# A nanobody interface on a Bacillales cytoplasmic protein: charge and packing around Pro22 and Glu24

## The chemical problem of the site

The target was a cytoplasmic protein from Bacillales, and the stretch modelled may be a single domain of it.

Target sequence: MSTDTLERLYQLIAEKLVEIIPDEWKKIYLYAEILSDSRTIYFYYESQTLNRLVYSHNIPETYEVEESIYNDMLSELGQYFDALHAESKKISLEDWSSLTMYLDNTGKFSIDFDYKGKYKLGLGLQKVVWKYEVLGIYPSDEYYQKKLDDYLKNQEHN

The site posed a mixed problem. Its helical part offered small apolar residues, Ala14 and Val18, beside the acids Glu15 and Glu19. The adjoining loop carried Ile21, Pro22, Asp23 and Glu24, and Thr49, Leu50 and Tyr63 lay close by. A binder therefore had to cover greasy patches without leaving the acids unanswered.

The binder was a nanobody, numbered here sequentially along its chain.

Starting binder sequence: QVQLVESGGGLVQPGGSLRLSCAASRSISSFLYMGWYRQAPGKERESVASHNRNGVKVYADSVKGRFTISRDNAKNTVYLQMNSLKPEDTAVYYCTTLESPYFRRSWGQGTQVTVSS

This is the structural model for those sequences.
């Protein structure tokens, strides 16, 4: 029941990501957060042709893709994550609030589920922490540098 | 399994032009990508240009403005027009495709491009 459904959803997610990204890529780093009244989905990928990391929401500007087309594809991706969350809930006593997905260009993927609310930090800090921990990107803004440093210091004492 | 056959490589002087061709054994209109990679001696293979199913073309910064990717669906062929060639463009050029559903990647045998005076 659940295992075949999960595998199908992972396949649909991977295929949708290939459709959304109009470029050759090496690795995708995706954040998904599914809450009762909202969802947040974004990703970064290593463009092989541009030879840099590209933020998903910059795809329309970077490649001159219509924003409405991109937004429709992103919405379809979101629906697969909604389904993934619902199916996961059927199987587990604890449901995840967010996940990090890694996918490389050989089709190998992995998912780190967050059941403990690690990224329930508020909008600005959540993404800053995720980008640092997943991508190694330190924020350029002094306010968020301090917030990140404080966050990391607190994790060391926990 | 799709077969890809490159042609059009050769020796050319700096500033010269070459046109690479990649003929596919079946219809190219359904491929997710068709594109060109290159590999210089001692370096990793790098993406040079790609043309996705939706008509989006992407170029490496090092070739933008000098190289043009195009395709002819009737001939199942992808082209790379290479103008203003530089010694740094010397490499083996490979045609590649990516297919769905299984994300199967296919490669041609490669064609040598040498830019030398």
């Amino acid at each position: 029941m659940s295992t075949d459904t999960l595998e199908r959803l992972y396949q649909l997610i991977a295929e949708k990501l290939v459709e959304i990204i109009p470029d050759e890529w090496k690795k995708i780093y995706l954040y998904a957060e599914i809450l009762s009244d909202s969802r947040t989905i974004y990703f970064y990928y290593e463009s092989q042709t541009l030879n840099r990391l590209v933020y998903s929401h910059n795809i329309p500007e970077t490649y001159e893709v219509e924003e409405s087309i991109y937004n429709d594809m992103l919405s379809e991706l979101g629906q697969y994550f909604d389904a993934l969350h619902a199916e996961s809930k059927k199987i587990s006593l604890e449901d995840w609030s967010s996940l990090t997905m890694y996918l490389d260009n050989t089709g190998k993927f992995s998912i780190d589920f967050d059941y403990k609310g690690k990224y329930k930090l508020g909008l600005g800090l959540q993404k800053v922490v995720w980008k640092y921990e997943v991508l190694g990107i330190y924020p350029s803004d002094e306010y968020y540098q301090k917030k990140l440093d404080d966050y990391l210091k607190n994790q060391e004492h926990n | 399994q799709v077969q890809l056959v490159e042609s059009g490589g050769g020796l050319v002087q700096p500033g010269g032009s070459l046109r690479l061709s990649c003929a596919a054994s079946r219809s190219i209109s359904s491929f997710l990508y068709m594109g060109w990679y290159r590999q210089a001696p001692g370096k990793e293979r790098e993406s040079v240009a790609s043309h996705n199913r939706n008509g989006v073309k992407v170029y490496a910064d090092s070739v933008k403005g000098r190289f043009t990717i195009s395709r002819d669906n009737a001939k199942n062929t992808v082209y790379l027009q290479m103008n203003s060639l530089k010694p740094e463009d010397t490499a083996v050029y490979y045609c590649t495709t990516l297919e769905s559903p299984y994300f199967r990647r296919s490669w041609g045998q490669g064609t040598q491009v040498t830019v030398s005076s």

In the starting model, CDR1 and CDR2 covered the Pro22 loop, while CDR3 reached the helix through Phe103 and paired Arg105 with target Glu24. All structures and all rankings described here were computed; none was measured in an experiment.

## CDR1 and CDR2 over the Pro22 loop

The first mutant combined Y33H + S50N + R105Y. In CDR1, the Tyr33 side chain hydrogen-bonded to the backbone of target Ile21 and Asp23 and packed against Pro22, Asp23 and Glu24. Ser50 in CDR2 made only marginal contacts, and Arg105 in CDR3 formed a salt bridge with Glu24. Swapped into the starting design, the three mutations were predicted to impair binding. His33 kept the packing but only the hydrogen bond to Asp23, Asn50 gained hydrogen bonds to Asp23 and Thr49, and Tyr105 kept a hydrogen bond to Glu24 without the salt bridge. The lost positive charge may have mattered, though the trio cannot be separated.

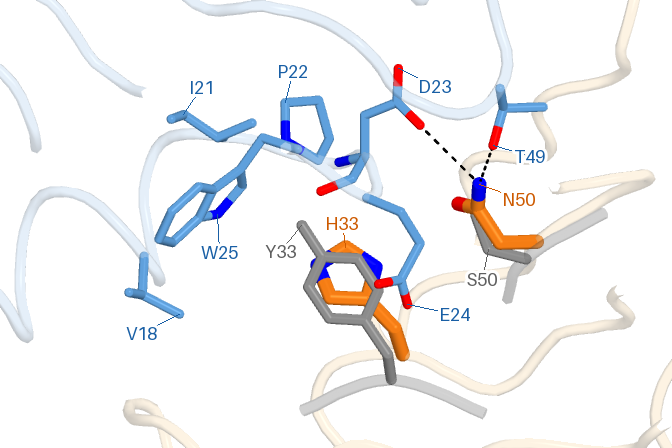
Close-up of Y33H and S50N, with the old side chains gray, the new ones orange and target residues, including Pro22, Asp23 and Glu24, blue. The close-ups each come from a single predicted structure, whose polar contacts are dashed; only those that persist from model to model count as bonds in the text.

The next mutant, again built on the starting design, carried N52F alone. Asn52 sat in CDR2 and packed on target Pro22. The N52F mutant was predicted to bind far more weakly than the incumbent. Its model settled into no dependable pose, so no new contacts could be read and the cause stayed open.

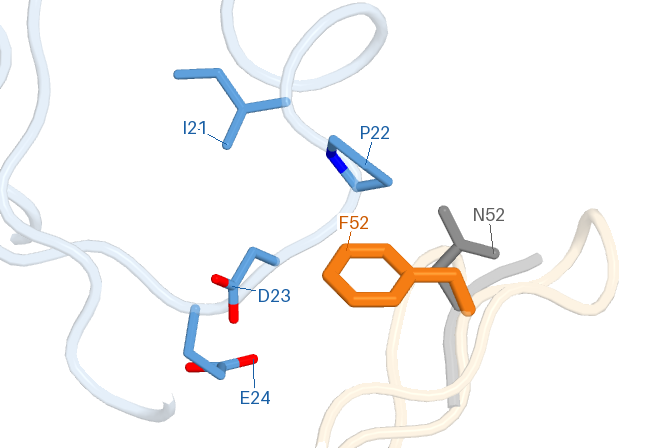
Close-up of N52F laid onto the earlier design's pose, near target Pro22 and Asp23.

Y33A returned to the CDR1 tyrosine, with its hydrogen bonds to the backbone of Ile21 and Asp23 and its packing on the Pro22 loop. The Y33A mutant was predicted to bind the target more avidly than the incumbent, and it became the new one. Ala33 only grazed Glu24. The contacts do not explain a gain that came with so much lost contact; they suggest only that the tyrosine's interactions were dispensable.

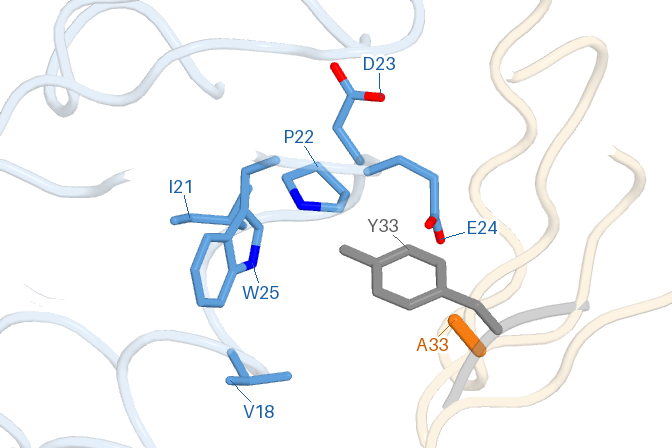
Close-up of Y33A, with target Ile21, Pro22, Asp23 and Glu24 among the residues drawn.

## CDR3 and CDR1 along the helix

On the Ala33 background, one mutant joined R53G + Y102M + R105E. Arg53 in CDR2 now had only a marginal contact with target Glu19, Tyr102 in CDR3 brushed Gln11 and Glu15, and Arg105 held its salt bridge with Glu24. With these mutations, the complex was predicted to form far less readily. No reliable pose emerged. Placing a negative glutamate where an arginine had faced Glu24 probably caused repulsion, but the other two mutations may have contributed.

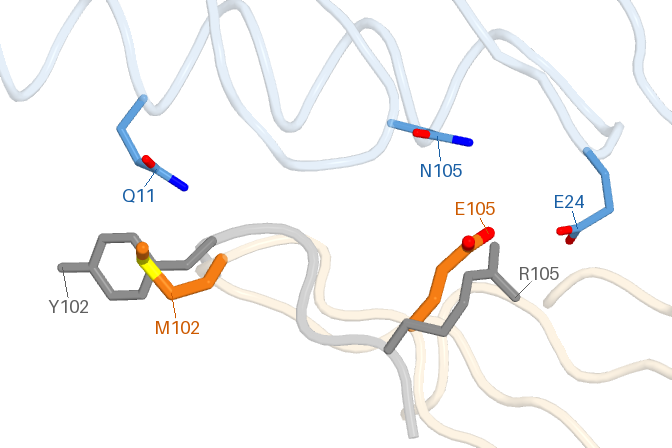
Close-up of R105E and Y102M laid onto the earlier design's pose, near target Gln11, Glu24 and Asn105.

Y59I + Y102M + F103L was then tried on the same incumbent. Tyr59 in CDR2 lightly touched target Thr49 and Leu50, Tyr102 brushed Gln11 and Glu15, and Phe103 packed on Ala14, Glu15 and Val18. The predicted hold on the target stayed about as it was, and the incumbent was kept. Ile59 made the same light contacts, Met102 formed a hydrogen bond to Glu15 through its own backbone, and Leu103 packed on the same three residues. Leucine, also apolar, probably preserved enough of the packing at position 103.

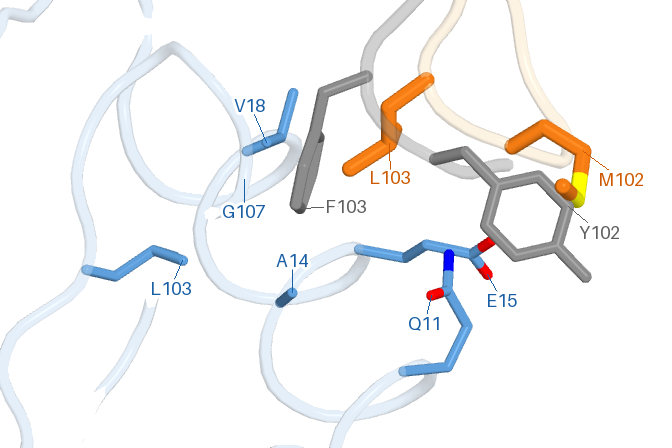
Close-up of F103L and Y102M, with target Ala14, Glu15 and Val18 among the residues drawn.

L32Y changed a CDR1 leucine that packed on target Val18. Within the binder, this single mutation was predicted to increase affinity, and Tyr32 joined Ala33 in the incumbent. Tyr32 still packed on Val18. With the listed contact unchanged, the gain is not explained, although a larger aromatic side chain evidently suited the modelled site.

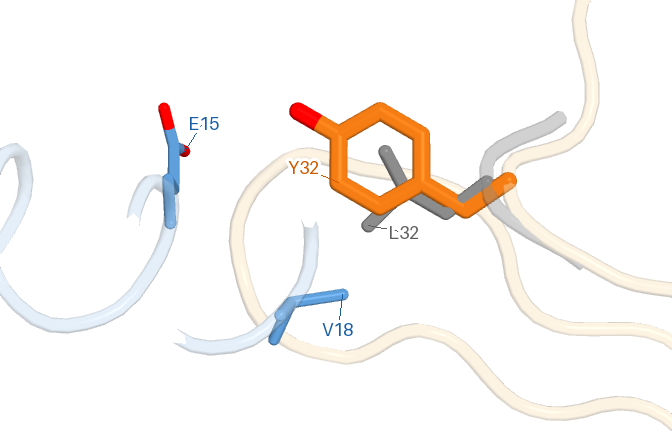
Close-up of L32Y beside target Glu15 and Val18.

## The CDR2 face

N52F was tested again, now beside Tyr32 and Ala33. Asn52 still packed on target Pro22. Swapped into this incumbent, the mutation was predicted to impair binding severely. Once more the model gave no trustworthy placement, so the contacts offered no reason. The two CDR1 changes had not made phenylalanine acceptable here.

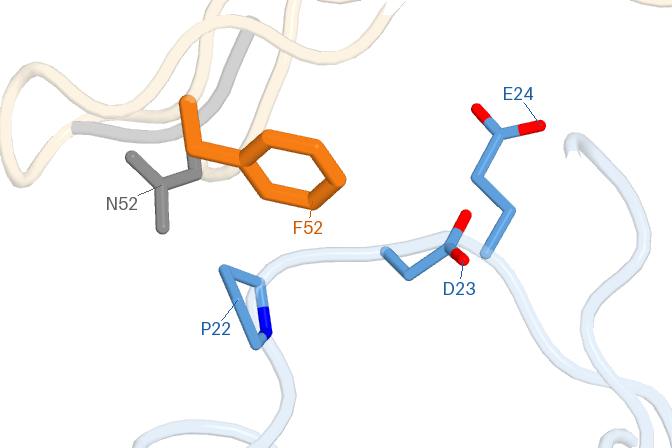
Close-up of N52F near target Pro22, Asp23 and Glu24.

Y59V altered the CDR2 tyrosine that lightly touched target Thr49 and Leu50. The mutant and the incumbent were predicted to bind about equally well, so the incumbent stood. Val59 made the same slight contacts. The tyrosine ring and hydroxyl therefore seemed to contribute little at this position.

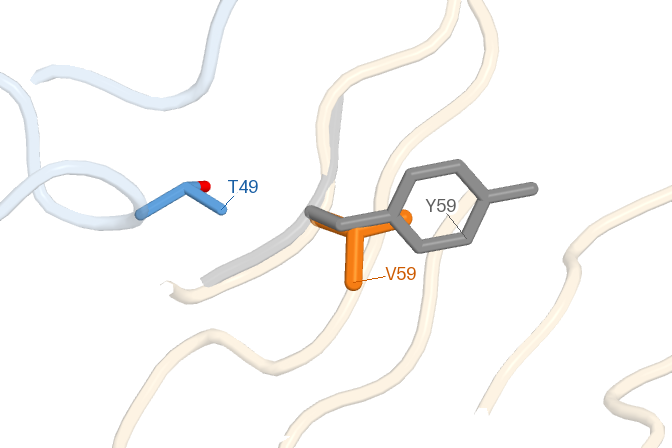
Close-up of Y59V beside target Thr49.

V56I enlarged a CDR2 valine that packed on target Pro22 and Tyr63. The mutant was predicted to bind about as well as the incumbent, which was retained. Ile56 kept Pro22 but exchanged Tyr63 for Val65. Both side chains are apolar and branched, which probably explains why they were interchangeable.

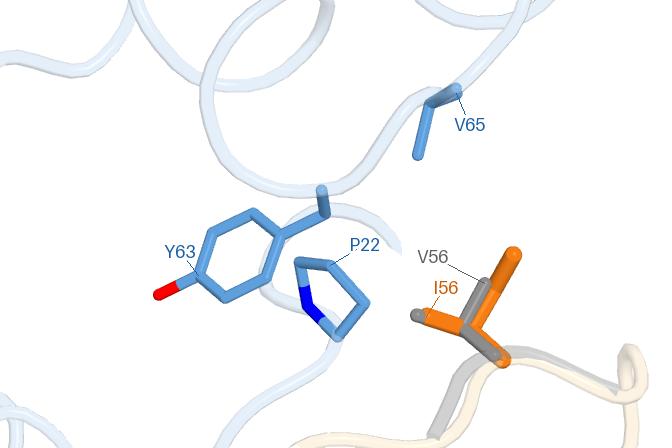
Close-up of V56I, with target Pro22, Tyr63 and Val65.

V58F addressed the neighbouring CDR2 valine, which packed on target Asp23, Thr49, Leu50 and Tyr63. With this mutation, the complex was predicted to form far less readily, and the incumbent was kept. The model reached no confident arrangement. A bulky aromatic ring was probably too large for a position already in contact with four target residues.

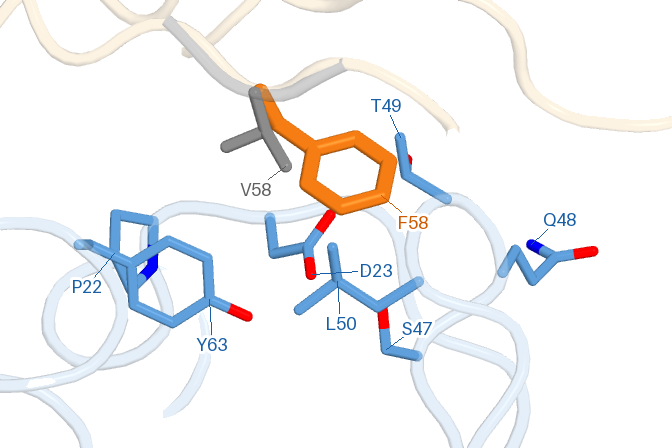
Close-up of V58F laid onto the earlier design's pose, with target Asp23, Thr49, Leu50 and Tyr63 among the residues drawn.

## CDR2 and CDR3 across Pro22 and Glu24

The next mutant combined N52F + L98R + Y102S. Asn52 packed on target Pro22, while the CDR3 residues Leu98 and Tyr102 had only marginal contacts, Leu98 with Val18 and Tyr102 with Gln11 and Glu15. The trio was predicted to tighten the binder's hold, and all three mutations were carried forward. Phe52 now packed on Pro22 and Asp23, Arg98 formed a salt bridge with Glu24, and Ser102 grazed Val18. Elsewhere, the Tyr32 side chain exchanged its packing on Val18 for hydrogen bonds to the backbone of Val18 and Glu19, and Pro101 gained packing on Glu19. The new charge pair plausibly helped, but the mutations were not separated.

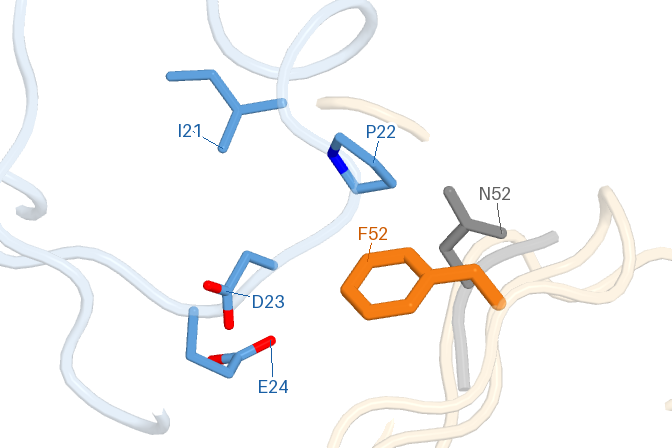
Close-up of N52F, with target Ile21, Pro22, Asp23 and Glu24.

Y32K + S50D + R105Y followed on this new incumbent. Tyr32 hydrogen-bonded to the backbone of target Val18 and Glu19 and packed on Glu19, Ser50 brushed Glu24, and Arg105 was salt-bridged to Glu24. Within the binder, these mutations were predicted to decrease affinity greatly. No pose was clear enough to give contacts. Adding an acid near Glu24 while removing a positive charge was probably unfavourable, though Y32K may also have contributed.

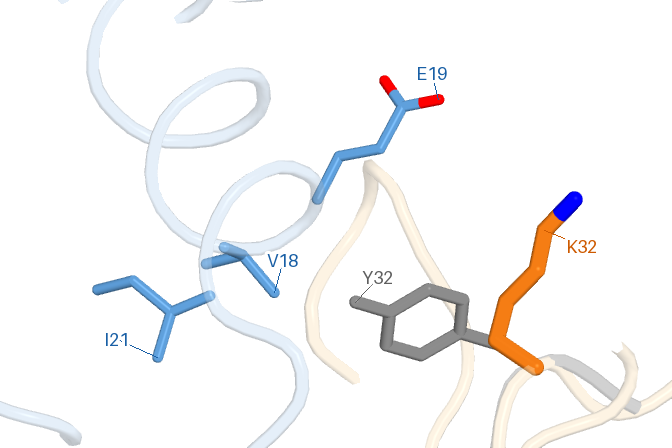
Close-up of Y32K laid onto the earlier design's pose, near target Val18, Glu19 and Ile21.

Y59Q + S102Y + R105Y was tried on the unchanged incumbent. Tyr59 lightly touched target Thr49 and Leu50, Ser102 grazed Val18, and Arg105 held Glu24 in a salt bridge. Swapped in together, these mutations were predicted to impair binding severely. Gln59 kept its light contacts, Tyr102 found no lasting one, and Tyr105 only skimmed target Glu24 and Asn105. Tyr32 again packed on Val18, but Ser47 lost its packing on Glu24 and Pro101 its packing on Glu19. The missing charge at position 105 is a likely contributor, not an isolated cause.

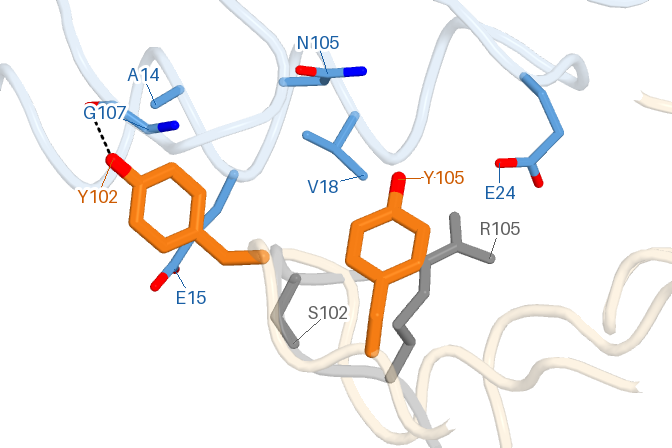
Close-up of R105Y and S102Y, with target Val18, Glu24 and Asn105 among the residues drawn.

## The CDR3 anchors and the Val58 contact

Y32K + R98Q + P101F changed three contacting residues. The Tyr32 side chain hydrogen-bonded to the backbone of target Val18 and Glu19, Arg98 was salt-bridged to Glu24, and Pro101 packed on Val18 and Glu19. The mutant was predicted to bind far more weakly than the incumbent. The Lys32 side chain hydrogen-bonded to the backbone of Val18 and Ile21, Gln98 only skimmed Val18 and Glu24, and Phe101 moved to Glu15; Ser47 also lost its packing on Glu24. Neutral glutamine could not replace the salt bridge, which may account for part of the loss.

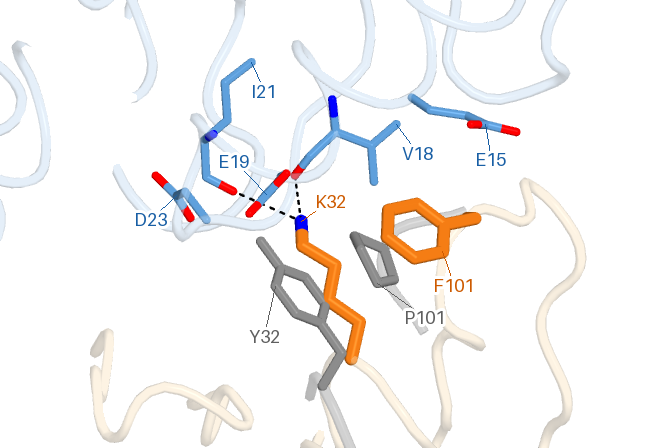
Close-up of Y32K and P101F, with target Glu15, Val18, Glu19 and Ile21 among the residues drawn.

S50R + R98Q + F103L was also built on the incumbent. Ser50 brushed target Glu24, Arg98 paired with it, and Phe103 now packed broadly on Ala14, Val18, Trp25, Leu103, Asn105, Thr106 and Gly107. The mutant was predicted to bind far less avidly than the incumbent. Its pose was too uncertain to show new contacts. Loss of the Arg98 charge may again have contributed, but neither S50R nor F103L can be excluded.

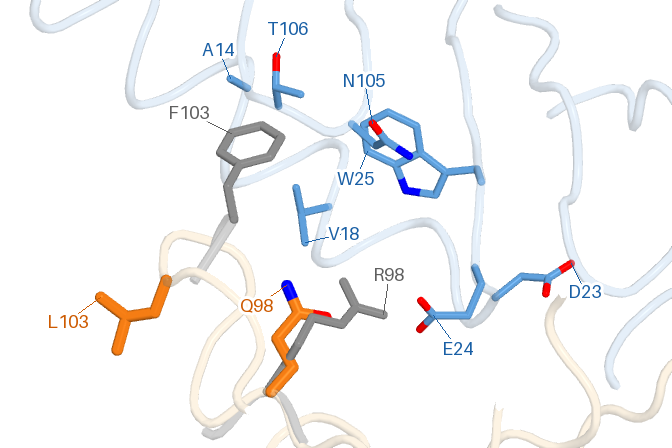
Close-up of F103L and R98Q laid onto the earlier design's pose, with target Val18, Glu24 and Trp25 among the residues drawn.

V58E revisited the CDR2 valine in contact with target Asp23, Thr49, Leu50 and Tyr63. With this single mutation, the complex was predicted to form far less readily. No stable placement was obtained. A negative, strongly polar side chain was probably ill suited to apolar contacts beside Asp23.

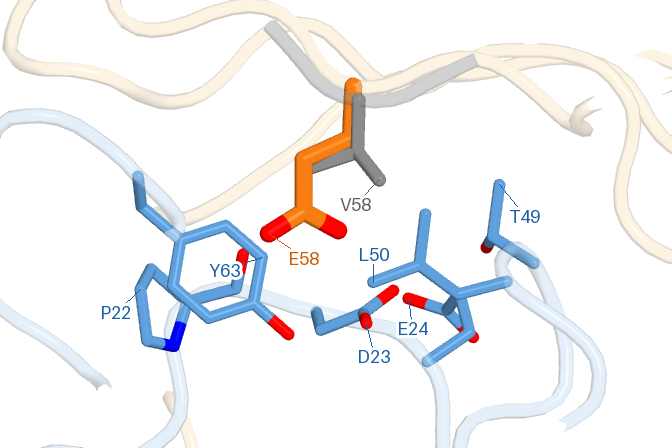
Close-up of V58E laid onto the earlier design's pose, with target Asp23, Thr49, Leu50 and Tyr63 among the residues drawn.

P101A + F103Q + R105N changed three CDR3 residues. Pro101 packed on target Val18 and Glu19, Phe103 covered the broad patch from Ala14 to Gly107, and Arg105 was salt-bridged to Glu24. The mutations were predicted to leave the binder's hold much looser. Ala101 kept only Val18, Gln103 made no lasting contact, and Asn105 merely skimmed Glu24. Tyr32 lost its hydrogen bond to the Glu19 backbone, and Ser47 its packing on Glu24. Replacing an aromatic and a charged residue with neutral polar ones probably cost both packing and charge pairing.

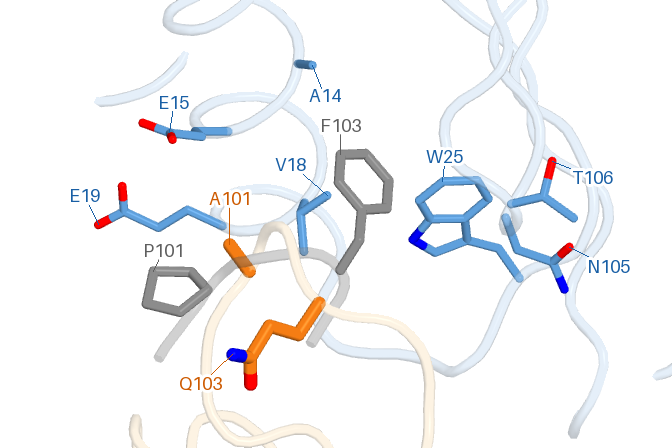
Close-up of F103Q and P101A, with target Val18, Glu19, Trp25 and Thr106 among the residues drawn.

The overall best was therefore the incumbent carrying L32Y + Y33A + N52F + L98R + Y102S, which was predicted to bind far better than the starting design.

Final binder sequence: QVQLVESGGGLVQPGGSLRLSCAASRSISSFYAMGWYRQAPGKERESVASHFRNGVKVYADSVKGRFTISRDNAKNTVYLQMNSLKPEDTAVYYCTTRESPSFRRSWGQGTQVTVSS

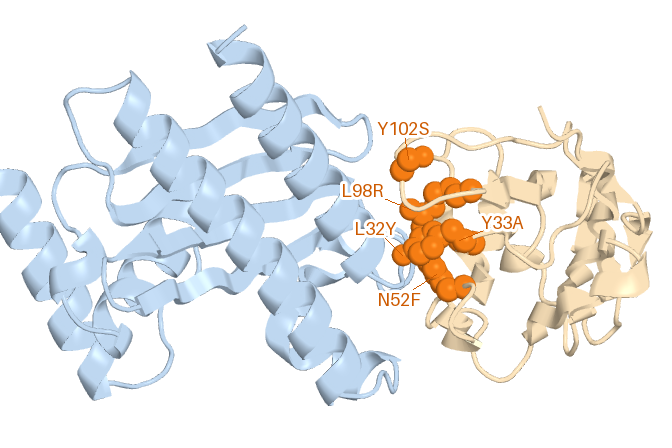
The whole final complex, with the target pale blue, the binder pale orange and the side chains that differ from the start shown as orange spheres.

## What this target wanted from a binder

The predictions favored positive charge facing target Glu24. Arginines at binder positions 98 and 105 both paired with it, and every mutant that replaced either one ranked worse, although always in combination with other mutations. Acidic replacements near Glu24 are best avoided.

Position 58 gave the clearest lesson: valine was favored, and phenylalanine and glutamate each failed alone. Position 56 accepted valine or isoleucine, and position 59 tolerated valine. Phenylalanine at position 52 was context-dependent, failing alone twice but succeeding alongside L98R and Y102S.

In CDR1, tyrosine was favored over leucine at position 32, and alanine over tyrosine at position 33. In CDR3, an apolar side chain suited position 103. Phenylalanine covered the broadest patch, leucine was tolerated in one early combination, and glutamine lost the contact. Proline at position 101 remained the safer choice, since both replacements appeared only in weaker combinations. The predictions thus favored a binder that joins apolar packing over Val18 and Pro22 to paired arginines at Glu24.